# Substitutions in a nanobody against a Blautia DUF4367 protein

The target was a DUF4367 domain-containing protein from Blautia.

Target sequence: MSFDYQKNGDVVSFEQQKFNSKLIPSGDIIATVNGTNLYYVHYINKVVSDDYELTEQDKKDQASGKLVFSYDDSASQIDVSQVQSVNWNKDDIQYDLLQIDGKLSAGELADMAKEVINNRR

Starting nanobody, numbered sequentially along the chain: QVQLVESGGGLVQAGGSLRLSCAASGFTHPLLSFTWYRQAPGKEREWVAAITVRFGLTHYADSVKGRFTISRDNAKNTVYLQMNSLKPEDTAVYYCNVFVRLAPDVNRIYWGQGTQVTVSA

Predicted complex (target, then binder):
Amino acid sequence: MSFDYQKNGDVVSFEQQKFNSKLIPSGDIIATVNGTNLYYVHYINKVVSDDYELTEQDKKDQASGKLVFSYDDSASQIDVSQVQSVNWNKDDIQYDLLQIDGKLSAGELADMAKEVINNRR
Amino acid sequence: QVQLVESGGGLVQAGGSLRLSCAASGFTHPLLSFTWYRQAPGKEREWVAAITVRFGLTHYADSVKGRFTISRDNAKNTVYLQMNSLKPEDTAVYYCNVFVRLAPDVNRIYWGQGTQVTVSA
Repeated sequence: MSFDYQKNGDVVSFEQQKFNSKLIPSGDIIATVNGTNLYYVHYINKVVSDDYELTEQDKKDQASGKLVFSYDDSASQIDVSQVQSVNWNKDDIQYDLLQIDGKLSAGELADMAKEVINNRR
Repeated sequence: QVQLVESGGGLVQAGGSLRLSCAASGFTHPLLSFTWYRQAPGKEREWVAAITVRFGLTHYADSVKGRFTISRDNAKNTVYLQMNSLKPEDTAVYYCNVFVRLAPDVNRIYWGQGTQVTVSA
């Protein structure tokens, strides 16, 4: 399930995925709301064509944890986007507020997550 | 409800083999590629292998070439990672992701929860 929020002209996607709640989510804890930890993730997604070979610099950037590669058979050029999200787990569901190439801060995303948590039963 | 689930991990002695699976379900948009990553304790996430959906082109990290084989069953939206000649340094949580086209200009990555692989000396 997904839908979009608007904030100051930015779009934030809200997503849900089945998730084993015994597993610890990826990212750094940036807040706690009613016993639920909010995890923040930030990385660059580099979309490459199917004939692209990773350079030595690409391998270093990936090893730093800040770069993810995605292959697209139909891509004609390299595309780069910033991905950030705040995610949390409850009742075997992972919730994710995600922004691609957006301007919101980690704190602003966390505030949105707090609103979502406080408005759910 | 989209879901991406890894399975097939376990404990194996060096020189042994494991086959990992990554099953995608609930996606209504085109899947573009699947990618395996791994993360060992205290290290950043490391890219391992990728396969594209349309042409089935495969890519491998230098550290696993000749030992690992990625394959895909398009009818099941499932990818496999056959890991042979395993070494202790292959010990990690293995994650898959899927790169998805949501709209002509909108792409997204969905991550699985991971499966533990432990290779004993």

Every structure and binding outcome described here was predicted by computation, not measured.

## S33F and Y110L

The first mutant combined S33F in CDR1 with Y110L in CDR3, and the predicted effect was strongly negative. In the starting binder, Ser33 lay against target Tyr71 and hydrogen-bonded to its backbone, while binder Tyr110 hydrogen-bonded to target Glu15. Both substitutions removed a hydroxyl group, and the mutant could not be placed reliably on the target. Either could have been responsible.

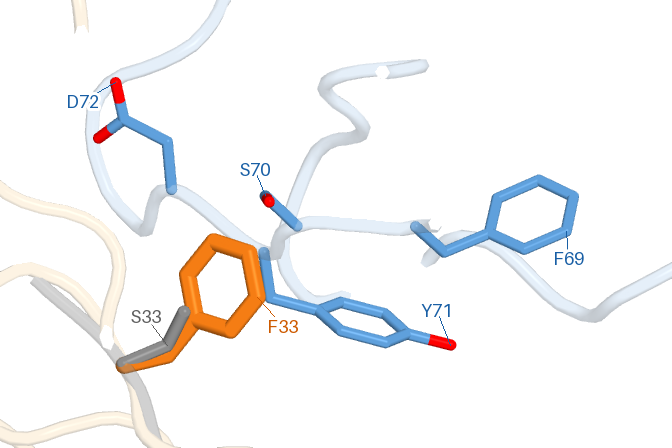
S33F overlaid on the earlier pose near target Phe69, Ser70, Tyr71 and Asp72, with the old side chain in gray, the new in orange and target residues in blue. These views use one predicted model apiece and draw its polar contacts as dashes; the text follows the consensus of the predictions, so the two can differ.

## R54G

R54G in CDR2 was disfavored by the calculation. Binder Arg54 had only grazed target Asp73, so direct contact hardly explains why the mutant lacked a convincing binding mode. Glycine may have loosened the loop or removed a useful charge near an acidic surface.

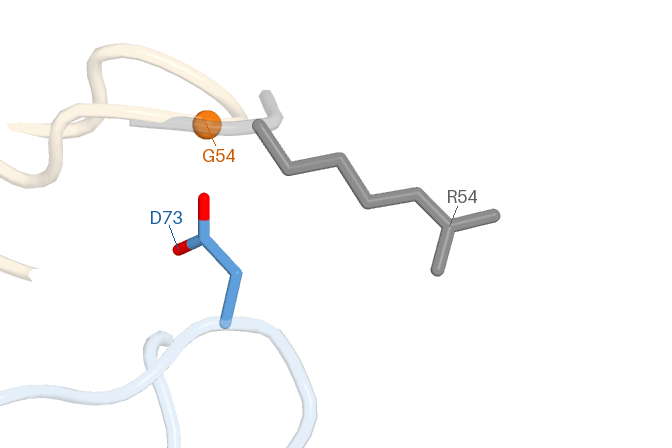
R54G beside target Asp73.

## T52R

Also in CDR2, T52R was predicted to destabilize the complex severely. Binder Thr52 had rested against target Asp73 and formed a hydrogen bond with it. Arginine might seem a natural partner for aspartate, but no dependable pose emerged, perhaps because the long side chain did not fit.

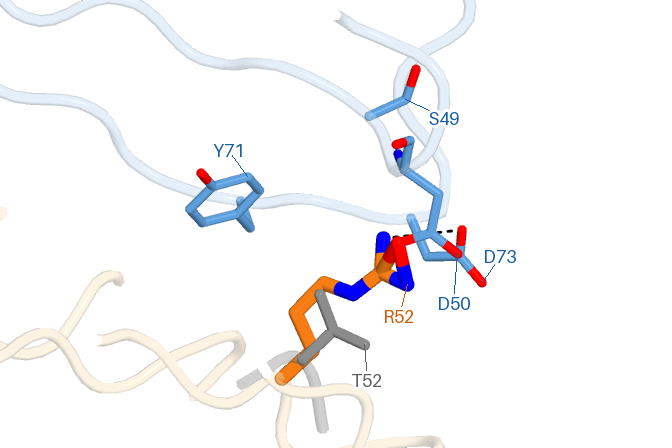
T52R among target Ser49, Asp50, Tyr71 and Asp73.

## H59R

The CDR2 substitution H59R was expected to hurt. Binder His59 had packed against target Asp50 and Tyr71 and hydrogen-bonded to the Asp50 backbone. The mutant's placement was uncertain, but a backbone hydrogen bond demands precise geometry, which a flexible arginine may not have reproduced.

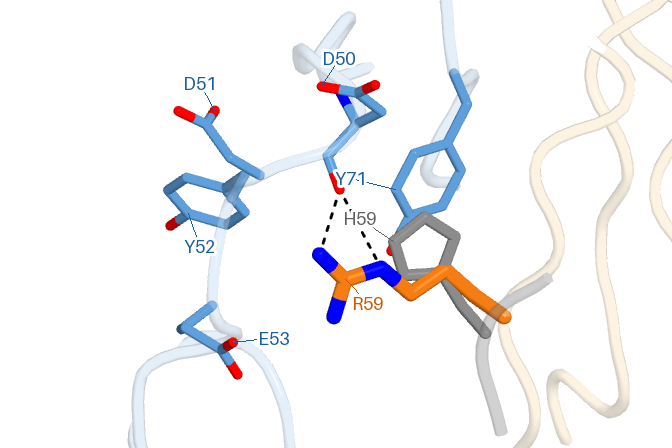
H59R with target Asp50, Asp51, Tyr52, Glu53 and Tyr71.

## R54W and N107G

Pairing R54W in CDR2 with N107G in CDR3 was predicted to diminish binding sharply. Binder Arg54 and Asn107 had only brushed target Asp73 and Ile100, respectively, and the mutant gave no trustworthy complex. The contacts leave so large an effect unexplained, though lost charge, added bulk and a floppier loop are all candidates.

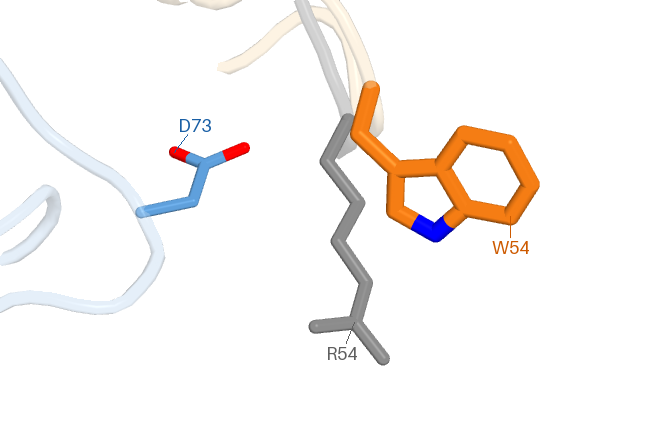
R54W superimposed on the earlier pose next to target Asp73.

## T52L and F99L

The calculation disfavored T52L in CDR2 together with F99L in CDR3. Binder Leu52 lost threonine's hydrogen bond to target Asp73 and found no lasting contact. Binder Phe99 had covered target Val47 and Ser70, whereas Leu99 scarcely reached Ser70. The nanobody also shifted, losing packing of its Ser33, Tyr37 and Glu44 against target Tyr71, Gln62 and Ala63, respectively.

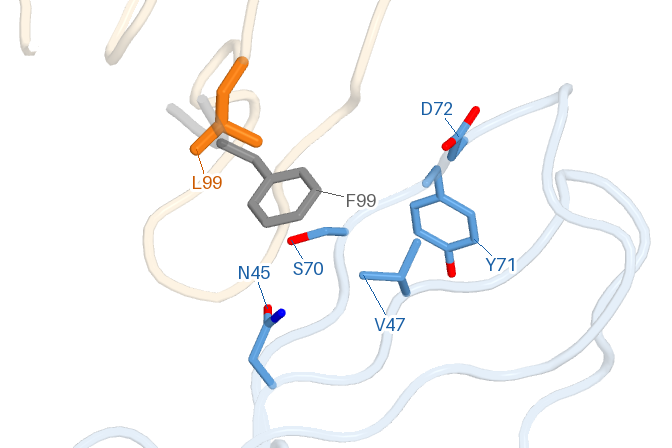
F99L near target Asn45, Val47, Ser70, Tyr71 and Asp72.

## R101E

R101E in CDR3 had a large negative predicted effect. Binder Arg101 had formed a salt bridge with target Asp72, and the mutant had no credible docked arrangement. Reversing the charge probably turned attraction into repulsion. The starting design remained the running best.

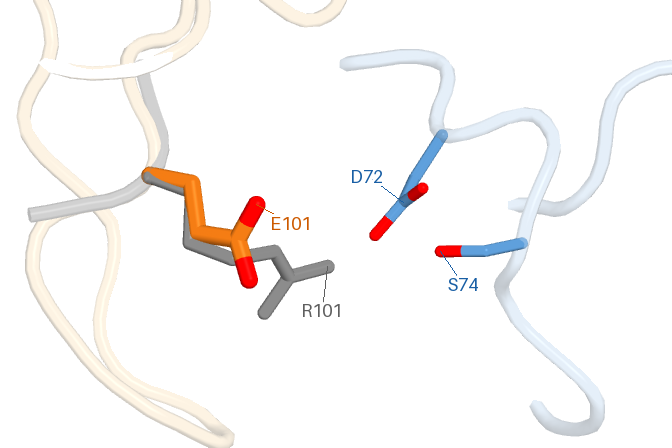
R101E laid onto the earlier pose beside target Asp72 and Ser74.

## L57K and V106S

L57K in CDR2 and V106S in CDR3 were together predicted to boost binding. Binder Lys57 packed against target Asp50, as leucine had, while neither residue at binder position 106 touched the target consistently. Lysine plausibly suited the acidic surroundings, although no salt bridge appeared, and serine may have suited an exposed site. Neither was tested alone.

The gain came even though binder Thr52 lost its hydrogen bond to target Asp73, and binder Tyr37 and Glu44 lost packing against target Gln62 and Ala63. Both substitutions were carried forward in the new running best.

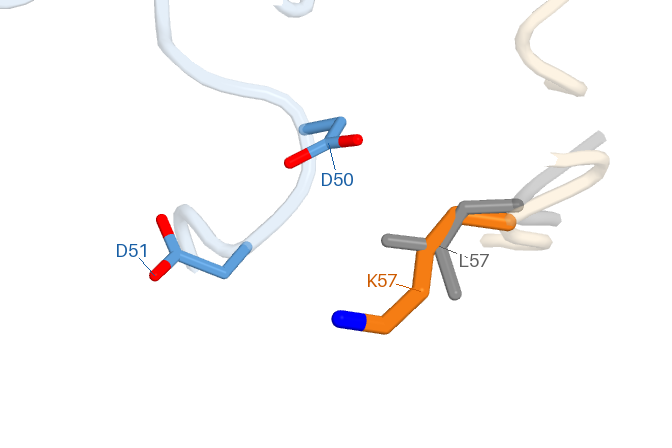
L57K next to target Asp50 and Asp51.

## H59W and I109S

On this background, H59W in CDR2 with I109S in CDR3 was expected to hurt badly. Binder His59 had still engaged target Tyr71 and the Asp50 backbone, and binder Ile109 had leaned on target Asn45. The mutant's pose was unresolved. Tryptophan may have crowded one site, or serine may have left a gap at the other.

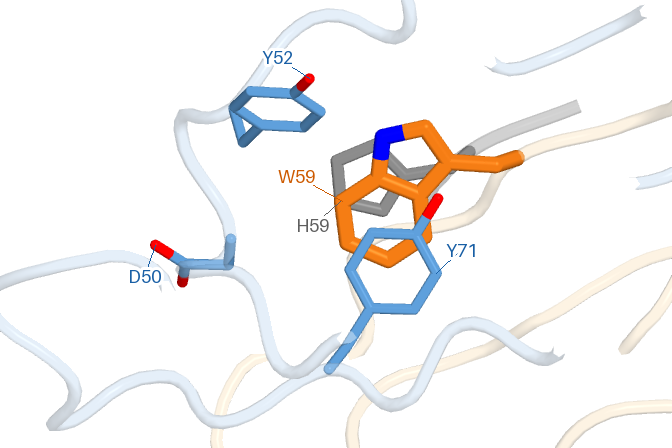
H59W with target Asp50, Tyr52 and Tyr71.

## T52R on the L57K/V106S background

T52R was tried again and was heavily disfavored by the calculation. In the running best, binder Thr52 packed against target Asp50 without bonding to Asp73, yet arginine still yielded no reliable complex. This suggests that the trouble lay in accommodating arginine, beyond the loss of any hydrogen bond.

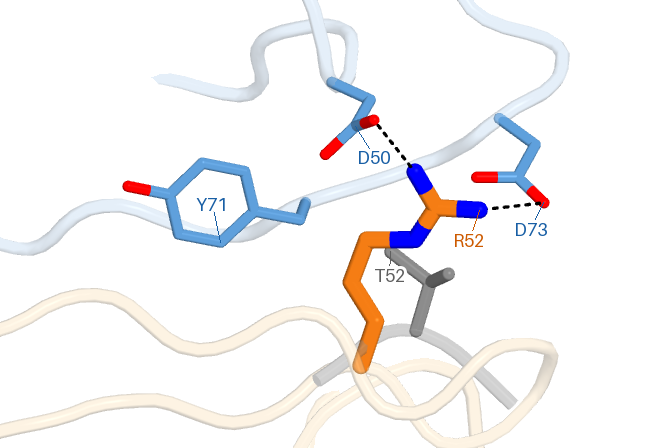
T52R near target Asp50, Tyr71 and Asp73.

## S33P and I109V

The predicted effect of S33P in CDR1 plus I109V in CDR3 was strongly negative. Binder Pro33, which cannot donate a hydrogen bond, lost the link to the target Tyr71 backbone and most of the packing there. Binder Val109 gave up target Asn45 and only skimmed Tyr43, Val83, Leu98 and Ile100.

The pose moved, separating binder Leu32 from target Asp72. Contacts gained by binder Trp47 with target Tyr71 and binder Thr52 with target Asp73 evidently did not compensate.

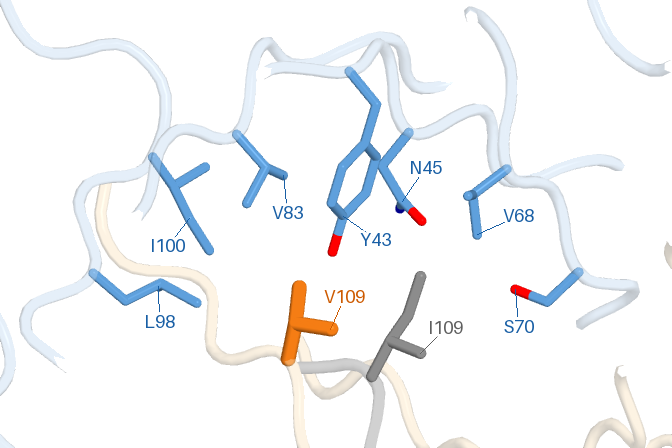
I109V amid target residues including Tyr43, Asn45, Val83, Leu98 and Ile100.

## S33F and N97K

Combining S33F in CDR1 with N97K in CDR3 was predicted to destabilize the complex greatly. Binder Ser33 had held the target Tyr71 backbone, while binder Asn97 had made only glancing contact with target Val68. No clear binding mode was found. Phenylalanine may have been too bulky, though placing lysine near a hydrophobic valine could also have been costly.

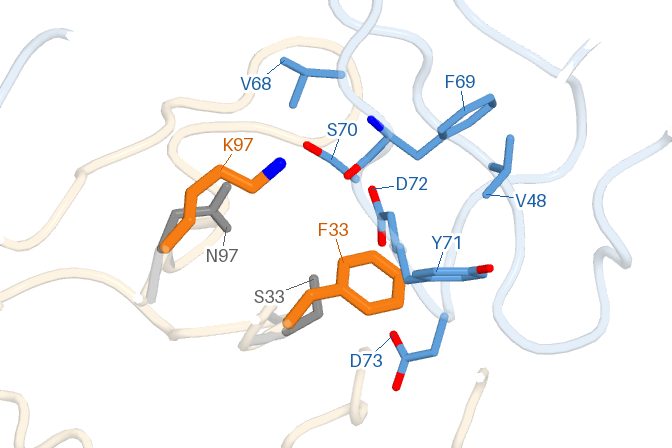
S33F and N97K overlaid on the earlier pose, with target Val48 and Val68 through Asp73.

## L32T and R108T

L32T in CDR1 with R108T in CDR3 was predicted to diminish binding. Binder Thr32 kept leucine's contact with target Asp72. Binder Arg108, however, had packed against target Leu98 and formed salt bridges with Glu15 and Asp96, and Thr108 made no persistent contact. That loss seems the likelier cause, although it was not isolated. Elsewhere, binder Ile109 left target Asn45, while binder Thr52 and Arg54 gained hydrogen bonds to target Asp73.

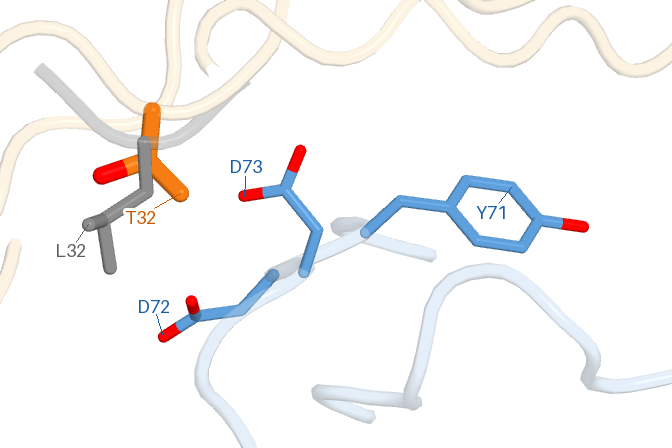
L32T beside target Tyr71, Asp72 and Asp73.

## S33T

S33T in CDR1 was expected to hurt. Binder Thr33 preserved both the packing and the backbone hydrogen bond with target Tyr71, but neighboring binder Leu32 lost contact with target Asp72. Binder Glu44 and Trp47 picked up target Ala63 and Phe69. These mixed changes give no clear explanation, though the extra methyl group may have nudged a closely fitted loop.

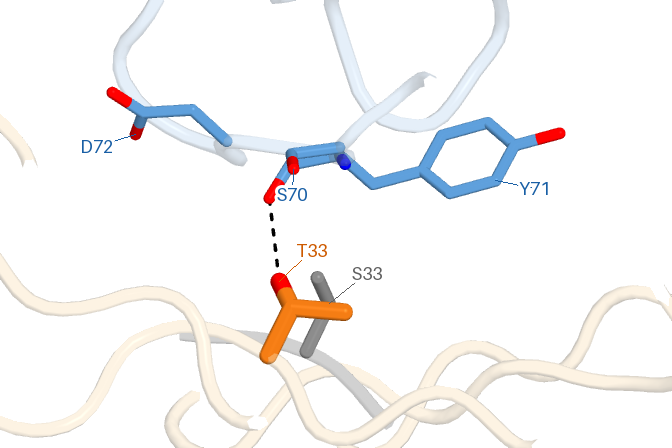
S33T against target Ser70, Tyr71 and Asp72.

## R101D and R108A

The calculation strongly disfavored the CDR3 pair R101D and R108A. Binder Arg101 had made a salt bridge with target Asp72 and a hydrogen bond to Ser74, while binder Arg108 had paired with target Glu15 and Asp96. The mutant could not be positioned with confidence, probably because it removed these attractions and set an acid opposite an acid.

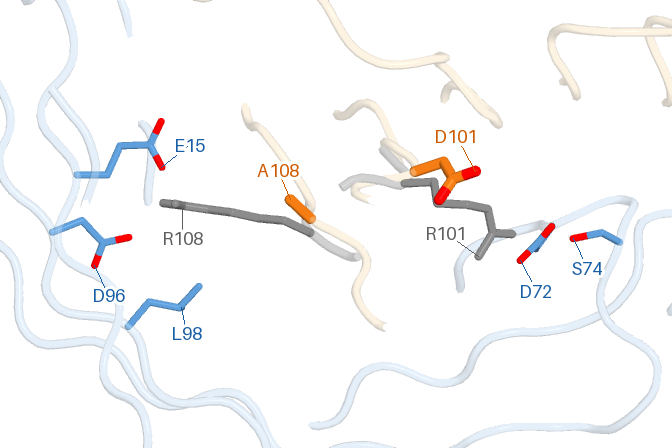
R101D and R108A laid onto the earlier pose with target Glu15, Asp72, Ser74, Asp96 and Leu98.

## T52L and F99L on the L57K/V106S background

When T52L and F99L were repeated, the predicted effect was roughly neutral. Binder Leu52 now packed against target Asp50, Tyr71, Asp72 and Asp73, and binder Leu99 kept target Val47 and Ser70 but lost Asp72. Binder Lys57 gained a hydrogen bond to the target Asp50 backbone, while binder Arg54 and Phe55 let go of target Asp73.

Gains and losses apparently balanced, so the cost of this pair depended on its background. It was not carried forward.

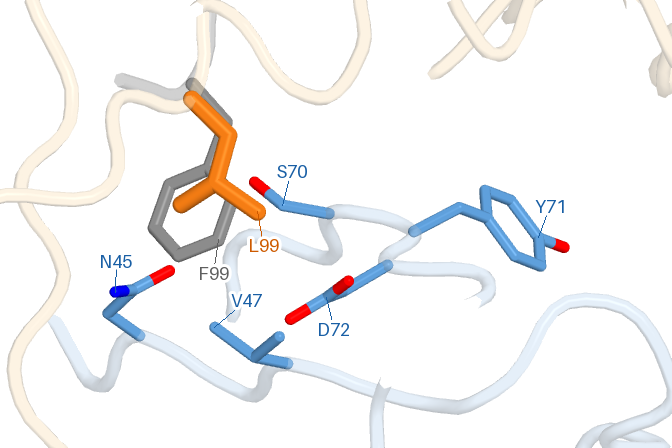
F99L with target Asn45, Val47, Ser70, Tyr71 and Asp72.

## N107R

N107R in CDR3 was predicted to stabilize the complex greatly. Binder Asn107 had only lightly touched target Asn45 and Ile100. Arg107 packed against target Val47 and formed salt bridges with Asp72 and Asp79. Its length probably let it cross a hydrophobic patch and deliver a positive charge to acids beyond asparagine's reach. This mutant became the running best.

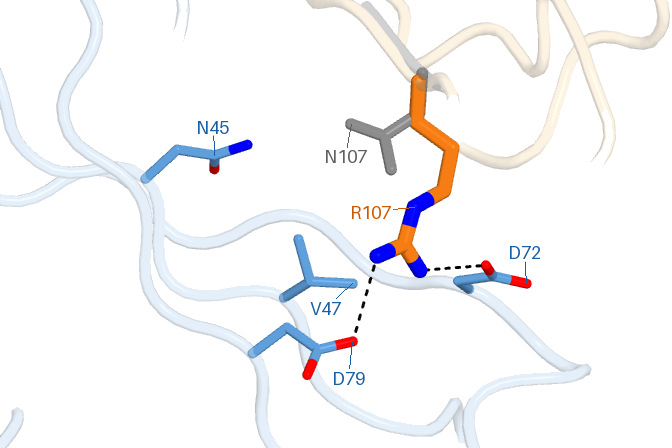
N107R among target Asn45, Val47, Asp72 and Asp79.

## The resulting design

The best design in the series carried L57K, V106S and N107R, and the calculation strongly favored it over the start.

Final sequence: QVQLVESGGGLVQAGGSLRLSCAASGFTHPLLSFTWYRQAPGKEREWVAAITVRFGKTHYADSVKGRFTISRDNAKNTVYLQMNSLKPEDTAVYYCNVFVRLAPDSRRIYWGQGTQVTVSA

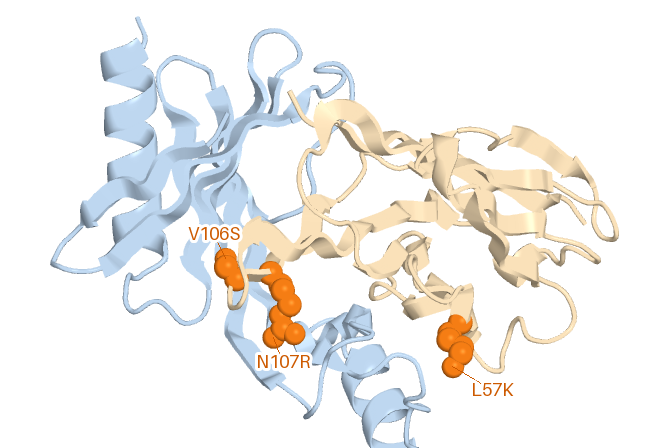
The whole final complex, with the target in pale blue, the binder in pale orange and the L57K, V106S and N107R side chains as orange spheres.

## What this target wants from a binder

The predictions favored long, positively charged side chains in CDR3 facing the target's acids: binder Arg101 at Asp72, Arg107 at Asp72 and Asp79, and Arg108 at Glu15 and Asp96. Binder Lys57 near target Asp50 fit this theme, although it was only assessed alongside Ser106.

Where the binder met the target's backbone, the predictions favored keeping compact hydrogen-bonding residues, namely binder Ser33 at target Tyr71 and binder His59 at target Asp50. Hydrophobic packing came from binder Phe99 against target Val47 and Ser70, and binder Ile109 against target Tyr43 and Asn45. The binder's framework residues Tyr37, Trp47 and Trp111 added aromatic contacts but were never varied.

The calculations argued against acids at binder position 101, glycine at 54 and even a modest enlargement of Ser33. Shortening binder residue 108 or 109 was also disfavored, though only tested in paired substitutions. Positive charge was not welcome everywhere: arginine was disfavored at binder positions 52 and 59, so it appeared to help only where it had room to reach an acidic partner.